Scientist: How does a binder cover exposed aromatic and methionine side chains while accommodating the charges around them? That is the problem at this site on a GyrI-like domain-containing protein from Silvibacterium.

The target sequence is: MLGADFSRETCMNLTPEFEAVSRPATHFVFLEARGPFAETAAPLWKALPPLLPGIEPPAILEFLGLSGMDKEKSGDEAMIYQAGVSLTMEPTGLPGAMKYRLVPAGRYARFVLTGSYTQIGQAFDFAFKTLGEKQTALRPEFCVENYLNDPRTTPEAELKTELLIPIA

The starting minibinder, which receives all the swaps, is: MSELIKKLLEIFDEYYEQNPLYFAYRLGEFIREYRGDDDDDFPPSFLSSRGTRFAFELAKILKALRENPGDPELQEKAESLFEEFISQ

In silico complex, binder last:
């Protein structure tokens, strides 16, 4: 067995290299909050499901968390988290609390985390380290978490989260 | 201008416009190096904790400093913020 390094690798199951993928422009409907991502994400994800039946038409594809900065702000007010869903088409109706935007098409570095959502922050640290070692140019767009399976029916150790970092 | 401020500005210039979260990550790496310890507990993820708040506060000061290079009050503010953060 490997020493301390093996222990850290065994605790986080993340693809060790990224795949560069292209995503089309994405119809995204969401709830938004400002503040530390760990503090804002959970309440938004809790608030989201009761609103989903109000989306017209019912065309949900993906469950996405988007993270970024408002460059005109600082500290907590600069941190933006958006919890939402992608749709096959622009919605014609939304609950009043939800917002819509078209996320621009572009390239992303793709990593897949298997395991607890508590590891997502560490996974992003690893992803940024990997991109830096490969001298990959980034885009200033929001980073994306795509929740690939349903946490209500999936054992924690089998949860899969696609991490997408915008690249040039 | 102090060596600390020069280094912080280099990190800002290199990474902030690429992606602000990447800037926060790179700042965290610099802080680990600056402290000179191998402690993996500082902090386990810079992006999910008080580190991101610090990075975005510091970015505002560094942006102002780029608009007013050599401003001694901005340099002192950045140094004080940095030293306060790493002493916690």
């Amino acid at each position: 067995m490997l020493g301390a390094d093996f222990s850290r690798e065994t605790c986080m199951n993340l693809t060790p290299e990224f795949e560069a993928v292209s995503r089309p422009a994405t119809h995204f409907v969401f709830l938004e909050a400002r503040g530390p991502f760990a503090e804002t994400a959970a309440p938004l994800w809790k608030a989201l499901p009761p609103l989903l039946p109000g989306i017209e038409p019912p065309a949900i594809l993906e469950f996405l968390g988007l993270s970024g900065m408002d460059k005109e702000k600082s500290g907590d007010e600069a941190m933006i988290y958006q919890a939402g869903v992608s749709l096959t088409m622009e919605p014609t109706g939304l609950p009043g609390a939800m917002k819509y935007r078209l996320v621009p098409a572009g390239r992303y570095a793709r990593f897949v985390l298997t395991g607890s959502y508590t590891q997502i922050g560490q996974a992003f640290d690893f992803a940024f380290k990997t991109l830096g070692e490969k001298q990959t140019a980034l885009r200033p767009e929001f980073c994306v978490e795509n929740y690939l399976n349903d946490p209500r029916t999936t054992p924690e150790a089998e949860l899969k989260t696609e991490l997408l970092i915008p690249i040039a | 201008m102090s060596e600390l401020i020069k280094k912080l500005l280099e990190i800002f210039d290199e990474y902030y416009e690429q992606n602000p979260l990447y800037f926060a990550y790179r700042l965290g790496e610099f802080i680990r190096e600056y402290r000179g310890d191998d402690d993996d507990d500082f902090p386990p993820s810079f992006l999910s904790s008080r580190g991101t708040r610090f990075a975005f506060e510091l970015a505002k000061i560094l942006k102002a400093l780029r608009e007013n290079p050599g401003d001694p009050e901005l340099q002192e503010k950045a140094e004080s913020l940095f030293e306060e953060f790493i002493s916690q």

Colleague: The structures and outcomes here are all computed, with nothing measured at the bench. Each step is compared with the parent, the best design so far.

Scientist: Take Tyr25 to Ile, Arg26 to Trp and Phe56 to His. On the target, the tyrosine touches Asp125, Phe128 and Lys129, the arginine grazes Gly132, and the phenylalanine covers Met69, Ala78 and Met79.

Colleague: That is far inferior by the score. Ile25 keeps its partners and Trp26 meets target Gly132 and Glu133. His56 hydrogen-bonds to target Lys73's backbone but loses Met79. A polar ring may suit that greasy patch poorly.

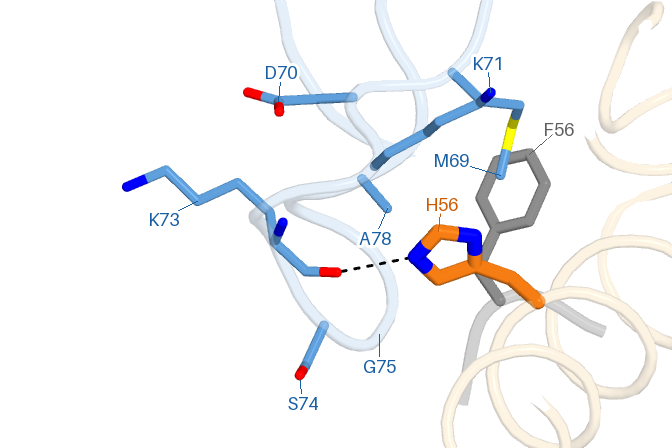
Phe56 to His, with the old side chain gray, the new one orange and target residues, including Met69 and Lys73, blue. Here and below, any dashes link polar atoms that lie close in one sampled model; only those that persist from model to model count as bonds in the text.

Scientist: What about Tyr16 to Phe and Leu47 to Arg? The tyrosine rests on target Met69 and Lys71, the leucine on target Phe124 and Phe128.

Colleague: The pair is superior by the score and becomes the parent. Phe16 keeps both partners, while Arg47 meets target Phe37 and Gly121 and forms a salt bridge with Glu145. Charge pairing may help, though neither swap is tested alone.

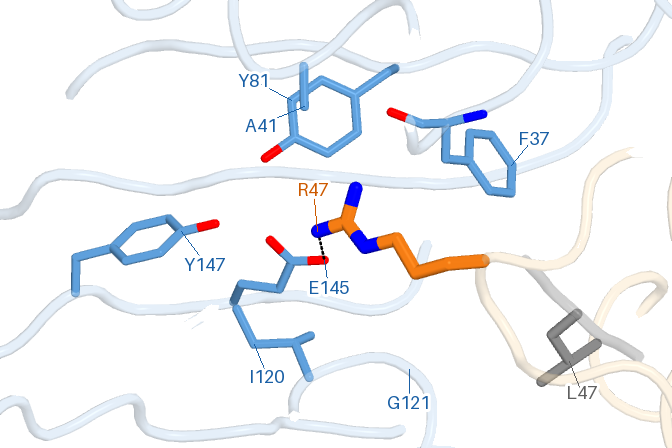
Leu47 to Arg near target Phe37 and Glu145, with the old binder laid onto the new pose.

Scientist: Next come Tyr22 to Pro, Arg26 to Trp and Lys63 to Arg. The tyrosine lies against target Phe128 and Leu138; the others skim target Gly132 and Lys71, respectively.

Colleague: By the score, this is much inferior. Pro22 retains both neighbors, Trp26 reaches target Lys129, and Arg63 pairs with target Glu72. The contacts don't explain the drop, though proline may strain the binder's second helix.

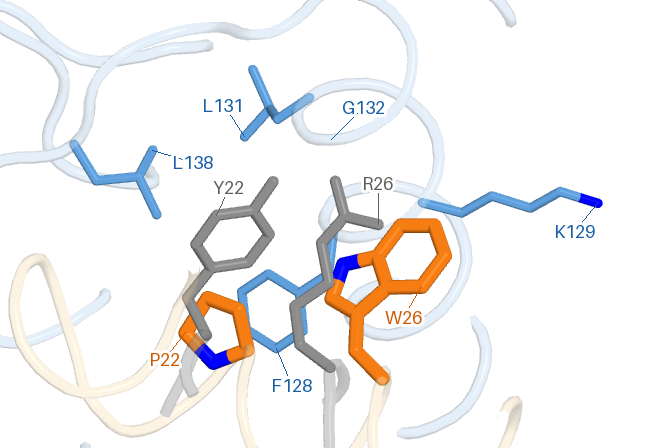
Tyr22 to Pro and Arg26 to Trp beside target Phe128, Lys129 and Leu138.

Scientist: And Asp13 to Glu with Leu21 to Asn? The aspartate has no steady partner, while the leucine sits among target Phe37, Ser67, Phe128 and Cys143.

Colleague: It is inferior by a wide margin. Glu13 stays free, and Asn21 touches only target Phe128. An amide probably fits this largely nonpolar pocket badly.

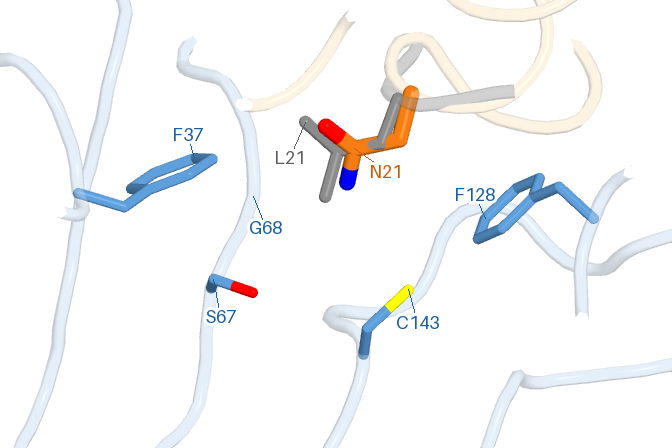
Leu21 to Asn among target Phe37, Phe128 and Cys143.

Scientist: Suppose that pocket gets Leu21 to Met, alongside Phe56 to Tyr on the target's methionine patch.

Colleague: The result is far inferior by the score. Met21 loses target Ser67 and Cys143, and Tyr56 loses target Ala78. Shape may matter as well as greasiness.

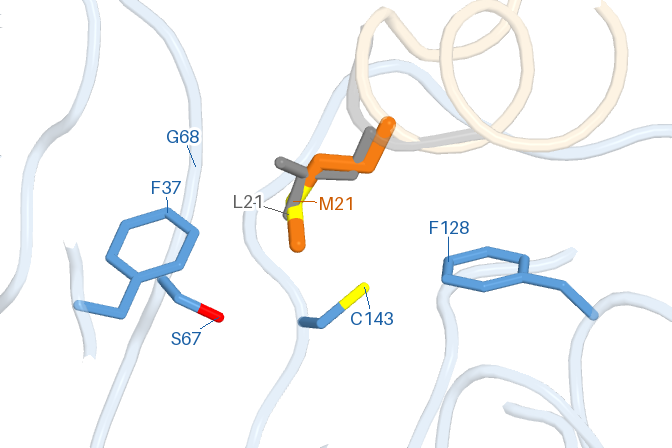
Leu21 to Met near target Phe37, Ser67 and Phe128.

Scientist: How about Phe16 to Met, Leu21 to Ala and Phe46 to Trp? Phe16 touches target Met69 and Lys71, and Leu21 occupies its pocket. Phe46 contacts target Ser67, Phe124, Phe128 and Cys143, with a backbone hydrogen bond to Asp125.

Colleague: That scores as greatly inferior. Met16 loses target Met69 and Ala21 keeps only target Phe128, while Trp46 spans target Phe37, Met69, Phe124 and Phe128. Alanine plausibly leaves the pocket underfilled.

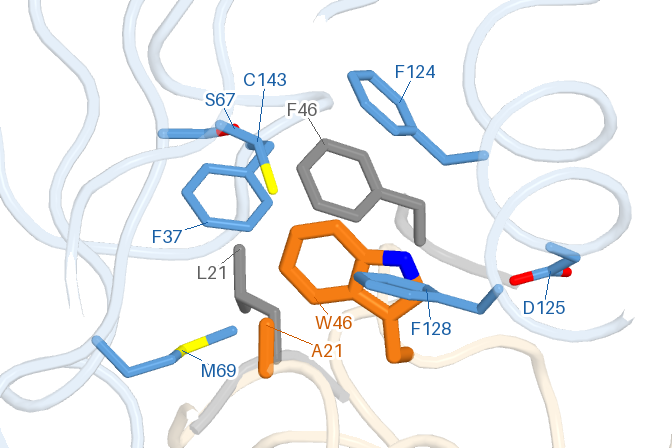
Phe46 to Trp and Leu21 to Ala among target Phe37, Phe124 and Phe128.

Scientist: Consider Asp38 to Thr, Arg47 to Pro and Glu57 to Leu. The aspartate brushes target Leu2, the arginine pairs with target Glu145, and the glutamate touches target Gly75.

Colleague: This step is inferior by the score. Thr38 makes no steady contact, Leu57 keeps its neighbor, and Pro47 retains only target Phe37. Proline may constrain the binder's loop awkwardly.

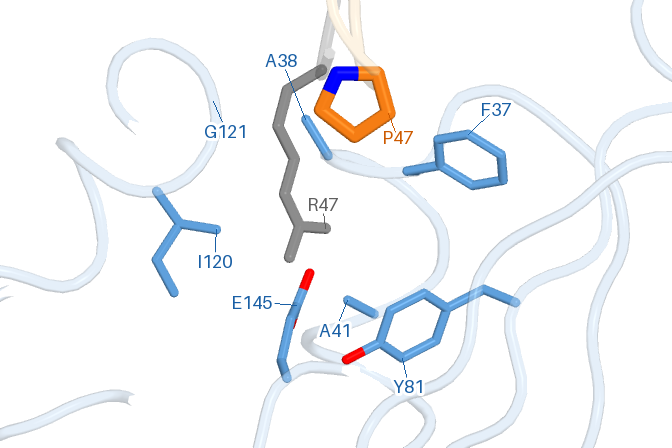
Arg47 to Pro near target Phe37 and Glu145.

Scientist: What of Ile5 to Val, Leu21 to Asn and Glu57 to Lys? The isoleucine has no stable contact, the leucine fills its pocket, and the glutamate meets target Gly75.

Colleague: Together they are inferior by the score. Val5 stays unengaged and Lys57 only skims the target. Asn21 hydrogen-bonds to target Ser67's backbone and keeps Phe128 and Cys143, but loses Phe37. That bond may not repay burying an amide.

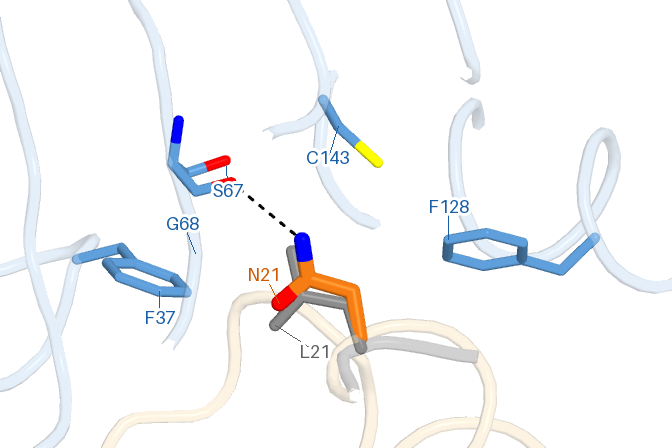
Leu21 to Asn beside target Ser67, Phe128 and Cys143.

Scientist: Then Asp39 to Asn, Ser45 to Val and Phe46 to Met? The aspartate lacks a steady partner, the serine grazes target Gly121 and Asp125, and the ring lies against target Phe124 and Phe128.

Colleague: The score rates that inferior. Asn39 and Val45 touch little or nothing. Met46 gains target Phe37 and Gly121 but leaves Phe128 and Cys143, and binder Arg47 loses its salt bridge. The loop may sit less favorably.

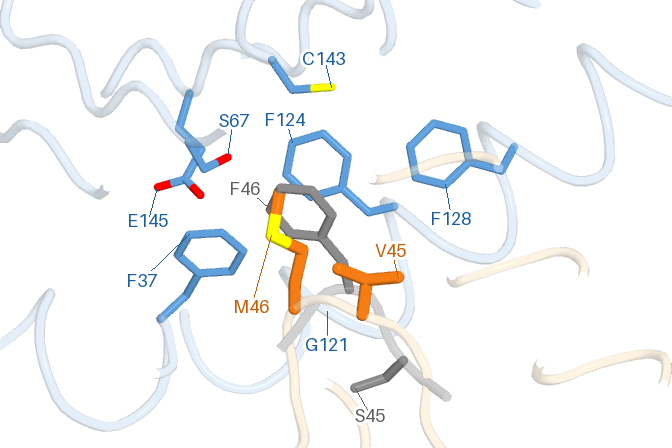
Phe46 to Met and Ser45 to Val near target Phe37, Gly121 and Phe124.

Scientist: Try Ser45 to Ala, at that same glancing contact, with Phe56 to Tyr over target Met69, Ala78 and Met79.

Colleague: It is markedly inferior by the score. Ala45 hardly engages, and Tyr56 keeps the same partners, so the contacts offer little explanation. The added hydroxyl may be costly on a nonpolar patch.

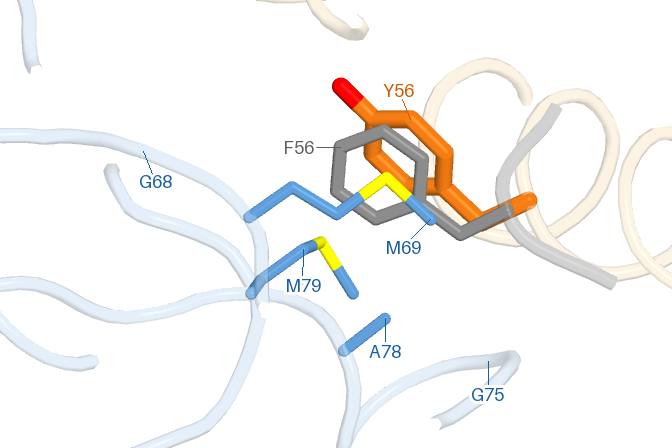
Phe56 to Tyr against target Met69, Ala78 and Met79.

Scientist: What happens with Leu21 to Ile in the pocket, and Arg47 to Glu opposite target Glu145?

Colleague: The design is far inferior by the score. Ile21 loses target Ser67 and Cys143, while Glu47 touches only target Gly121. Altered branching and charge repulsion could both contribute.

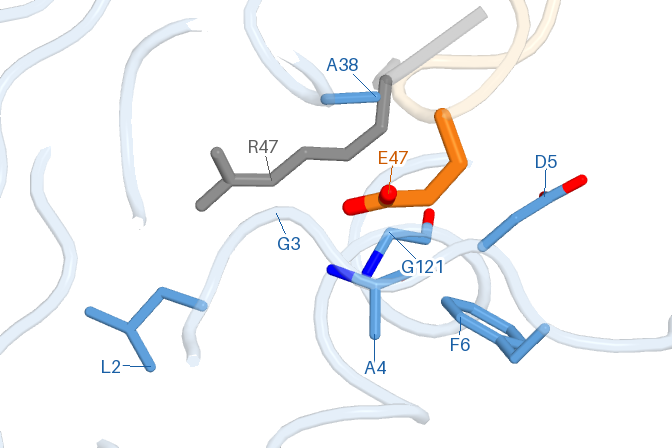
Arg47 to Glu with target Ala38, Gly121 and Leu2 through Phe6.

Scientist: And Gln18 to Tyr with Arg47 to Glu? The glutamine hydrogen-bonds to target Leu138's backbone, and the arginine has its salt bridge.

Colleague: By the score, that is heavily inferior. No reliable binding pose emerges, so the new contacts are unknown. Repulsion from target Glu145 is only a possibility.

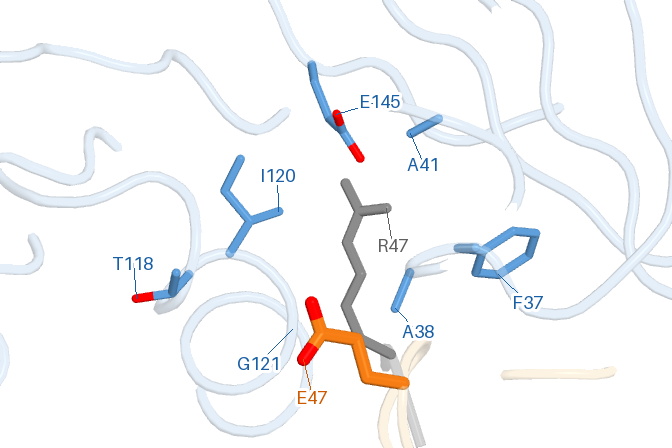
Arg47 to Glu with target Phe37, Gly121 and Glu145.

Scientist: Now Phe46 to Gln, Arg47 to Asn and Lys60 to Leu. The first two meet the target's aromatic cluster, the arginine also its Glu145, and the lysine its Ser74.

Colleague: This is about level by the score, and the parent stays. Gln46 merely brushes target Gln122, Asn47 has no steady partner, and Leu60 touches target Lys73 and Ser74. The contacts don't explain the tie, but it suggests that the loop's packing and salt bridge are dispensable in this combination.

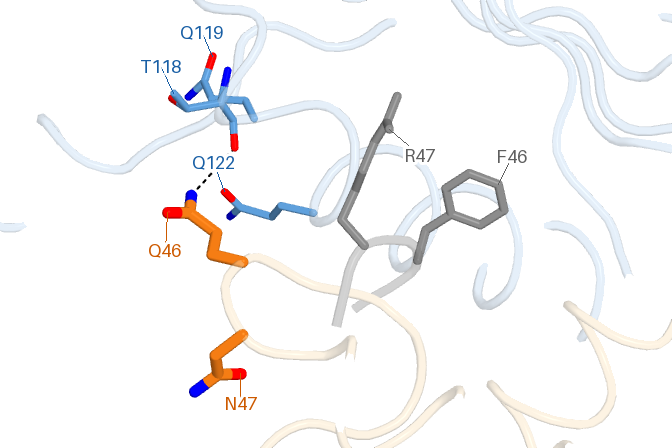
Phe46 to Gln and Arg47 to Asn near target Thr118, Gln119 and Gln122, with the old binder laid onto the new pose.

Scientist: How do Leu21 to Met, Arg53 to Gln and Phe56 to Leu fare? Leu21 and Phe56 occupy the pocket and methionine patch; Arg53 touches target Gly75 and Met79 and pairs with Asp76.

Colleague: They score as far inferior. Met21 touches just target Met69 and Phe128, Gln53 trades the salt bridge for a hydrogen bond, and Leu56 keeps only target Met69. Poorer packing in both regions is a likely cause.

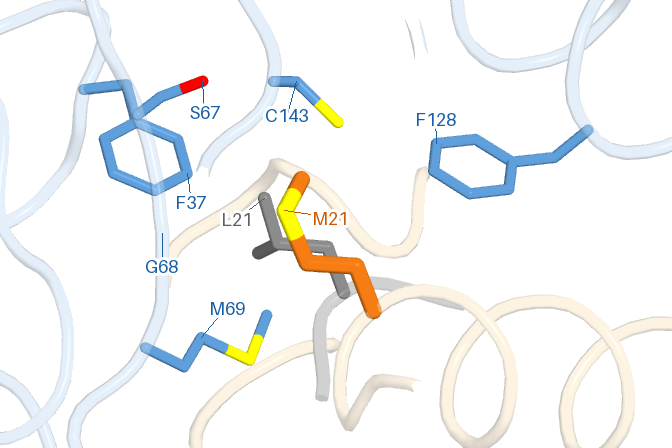
Leu21 to Met among target Phe37, Met69 and Phe128.

Scientist: Take Pro20 to Val, Tyr25 to Leu and Pro44 to His. Pro20 rests on target Met69 and Lys71, Tyr25 spans target Asp125, Phe128 and Lys129, and Pro44 grazes that same aspartate.

Colleague: That is much inferior by the score, with a pose too uncertain to read. Losing the prolines' rigidity or the tyrosine's broad face might be responsible.

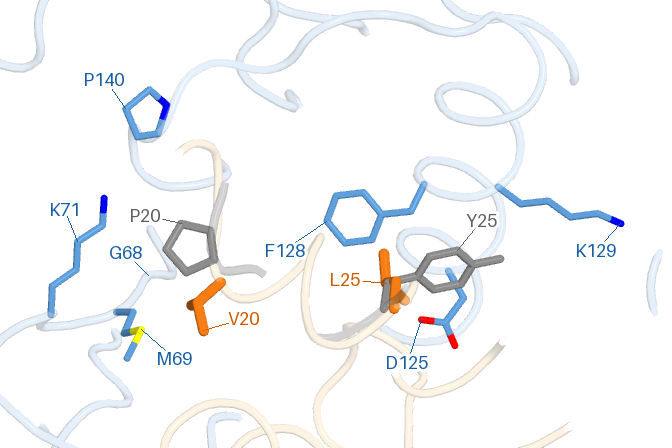
Tyr25 to Leu and Pro20 to Val near target Met69 and Phe128, with the variant laid onto the parent's pose.

Scientist: What about Ile31 to Ala, Thr52 to Gly and Lys77 to Glu? Only the threonine has a steady partner, target Met79.

Colleague: This combination is superior by the score and becomes the parent. Gly52 scarcely reaches that methionine. Binder Arg47 gains target Phe124 and a hydrogen bond to Ser67, and binder Asn19 gains target Pro140, though other contacts go, including binder Gln18's hydrogen bond. Less bulk may let the binder settle differently, but no swap is isolated.

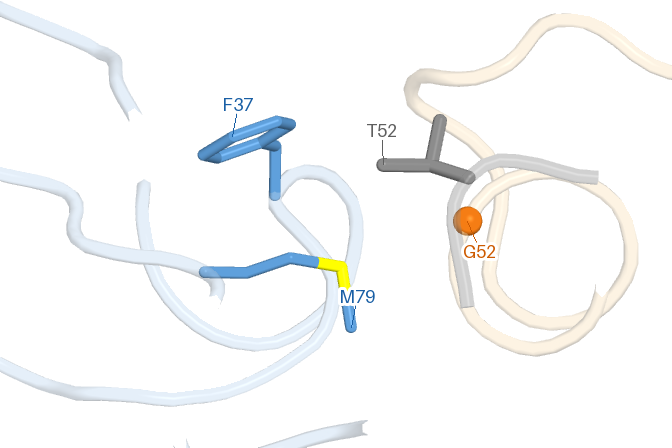
Thr52 to Gly beside target Phe37 and Met79.

Scientist: Which design is best overall?

Colleague: The one carrying Tyr16 to Phe, Leu47 to Arg, Ile31 to Ala, Thr52 to Gly and Lys77 to Glu. It is far superior to the start by the score, with a confidently predicted interface.

Its sequence is: MSELIKKLLEIFDEYFEQNPLYFAYRLGEFAREYRGDDDDDFPPSFRSSRGGRFAFELAKILKALRENPGDPELQEEAESLFEEFISQ

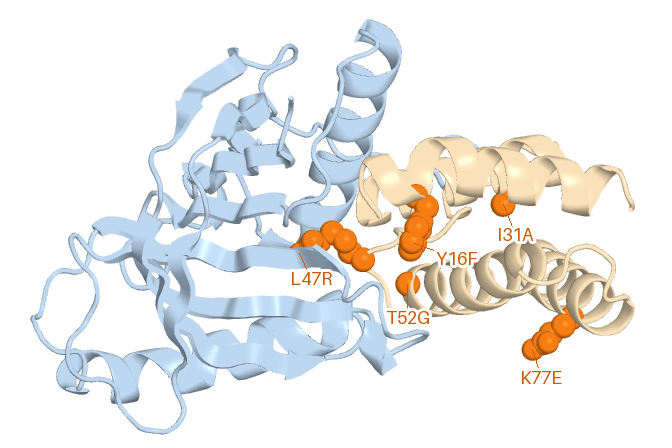
The final complex, with the target pale blue, the binder pale orange and side chains that differ from the start as orange spheres.

Scientist: So what does this target want?

Colleague: The predictions favor a closely fitted nonpolar center: binder Leu21 in the target's Phe37, Phe128 and Cys143 pocket, and binder Phe56 on target Met69 and Met79. Around it, they favor keeping binder Phe16 and Pro20 against target Met69 and Lys71, and binder Tyr22 and Tyr25 on target Phe128. At the polar rim, binder Asn19 hydrogen-bonds to the target's backbone, while binder Glu17, Arg47 and Arg53 pair with target Lys71, Glu145 and Asp76, respectively. The binder's Phe46 and Arg47 fit well but appear replaceable.

Since the swaps come in groups, the warnings are inferences. In the binder, the predictions disfavor replacing Leu21, putting His, Tyr or Leu at 56, proline at 22 or 47, and a negative charge at 47.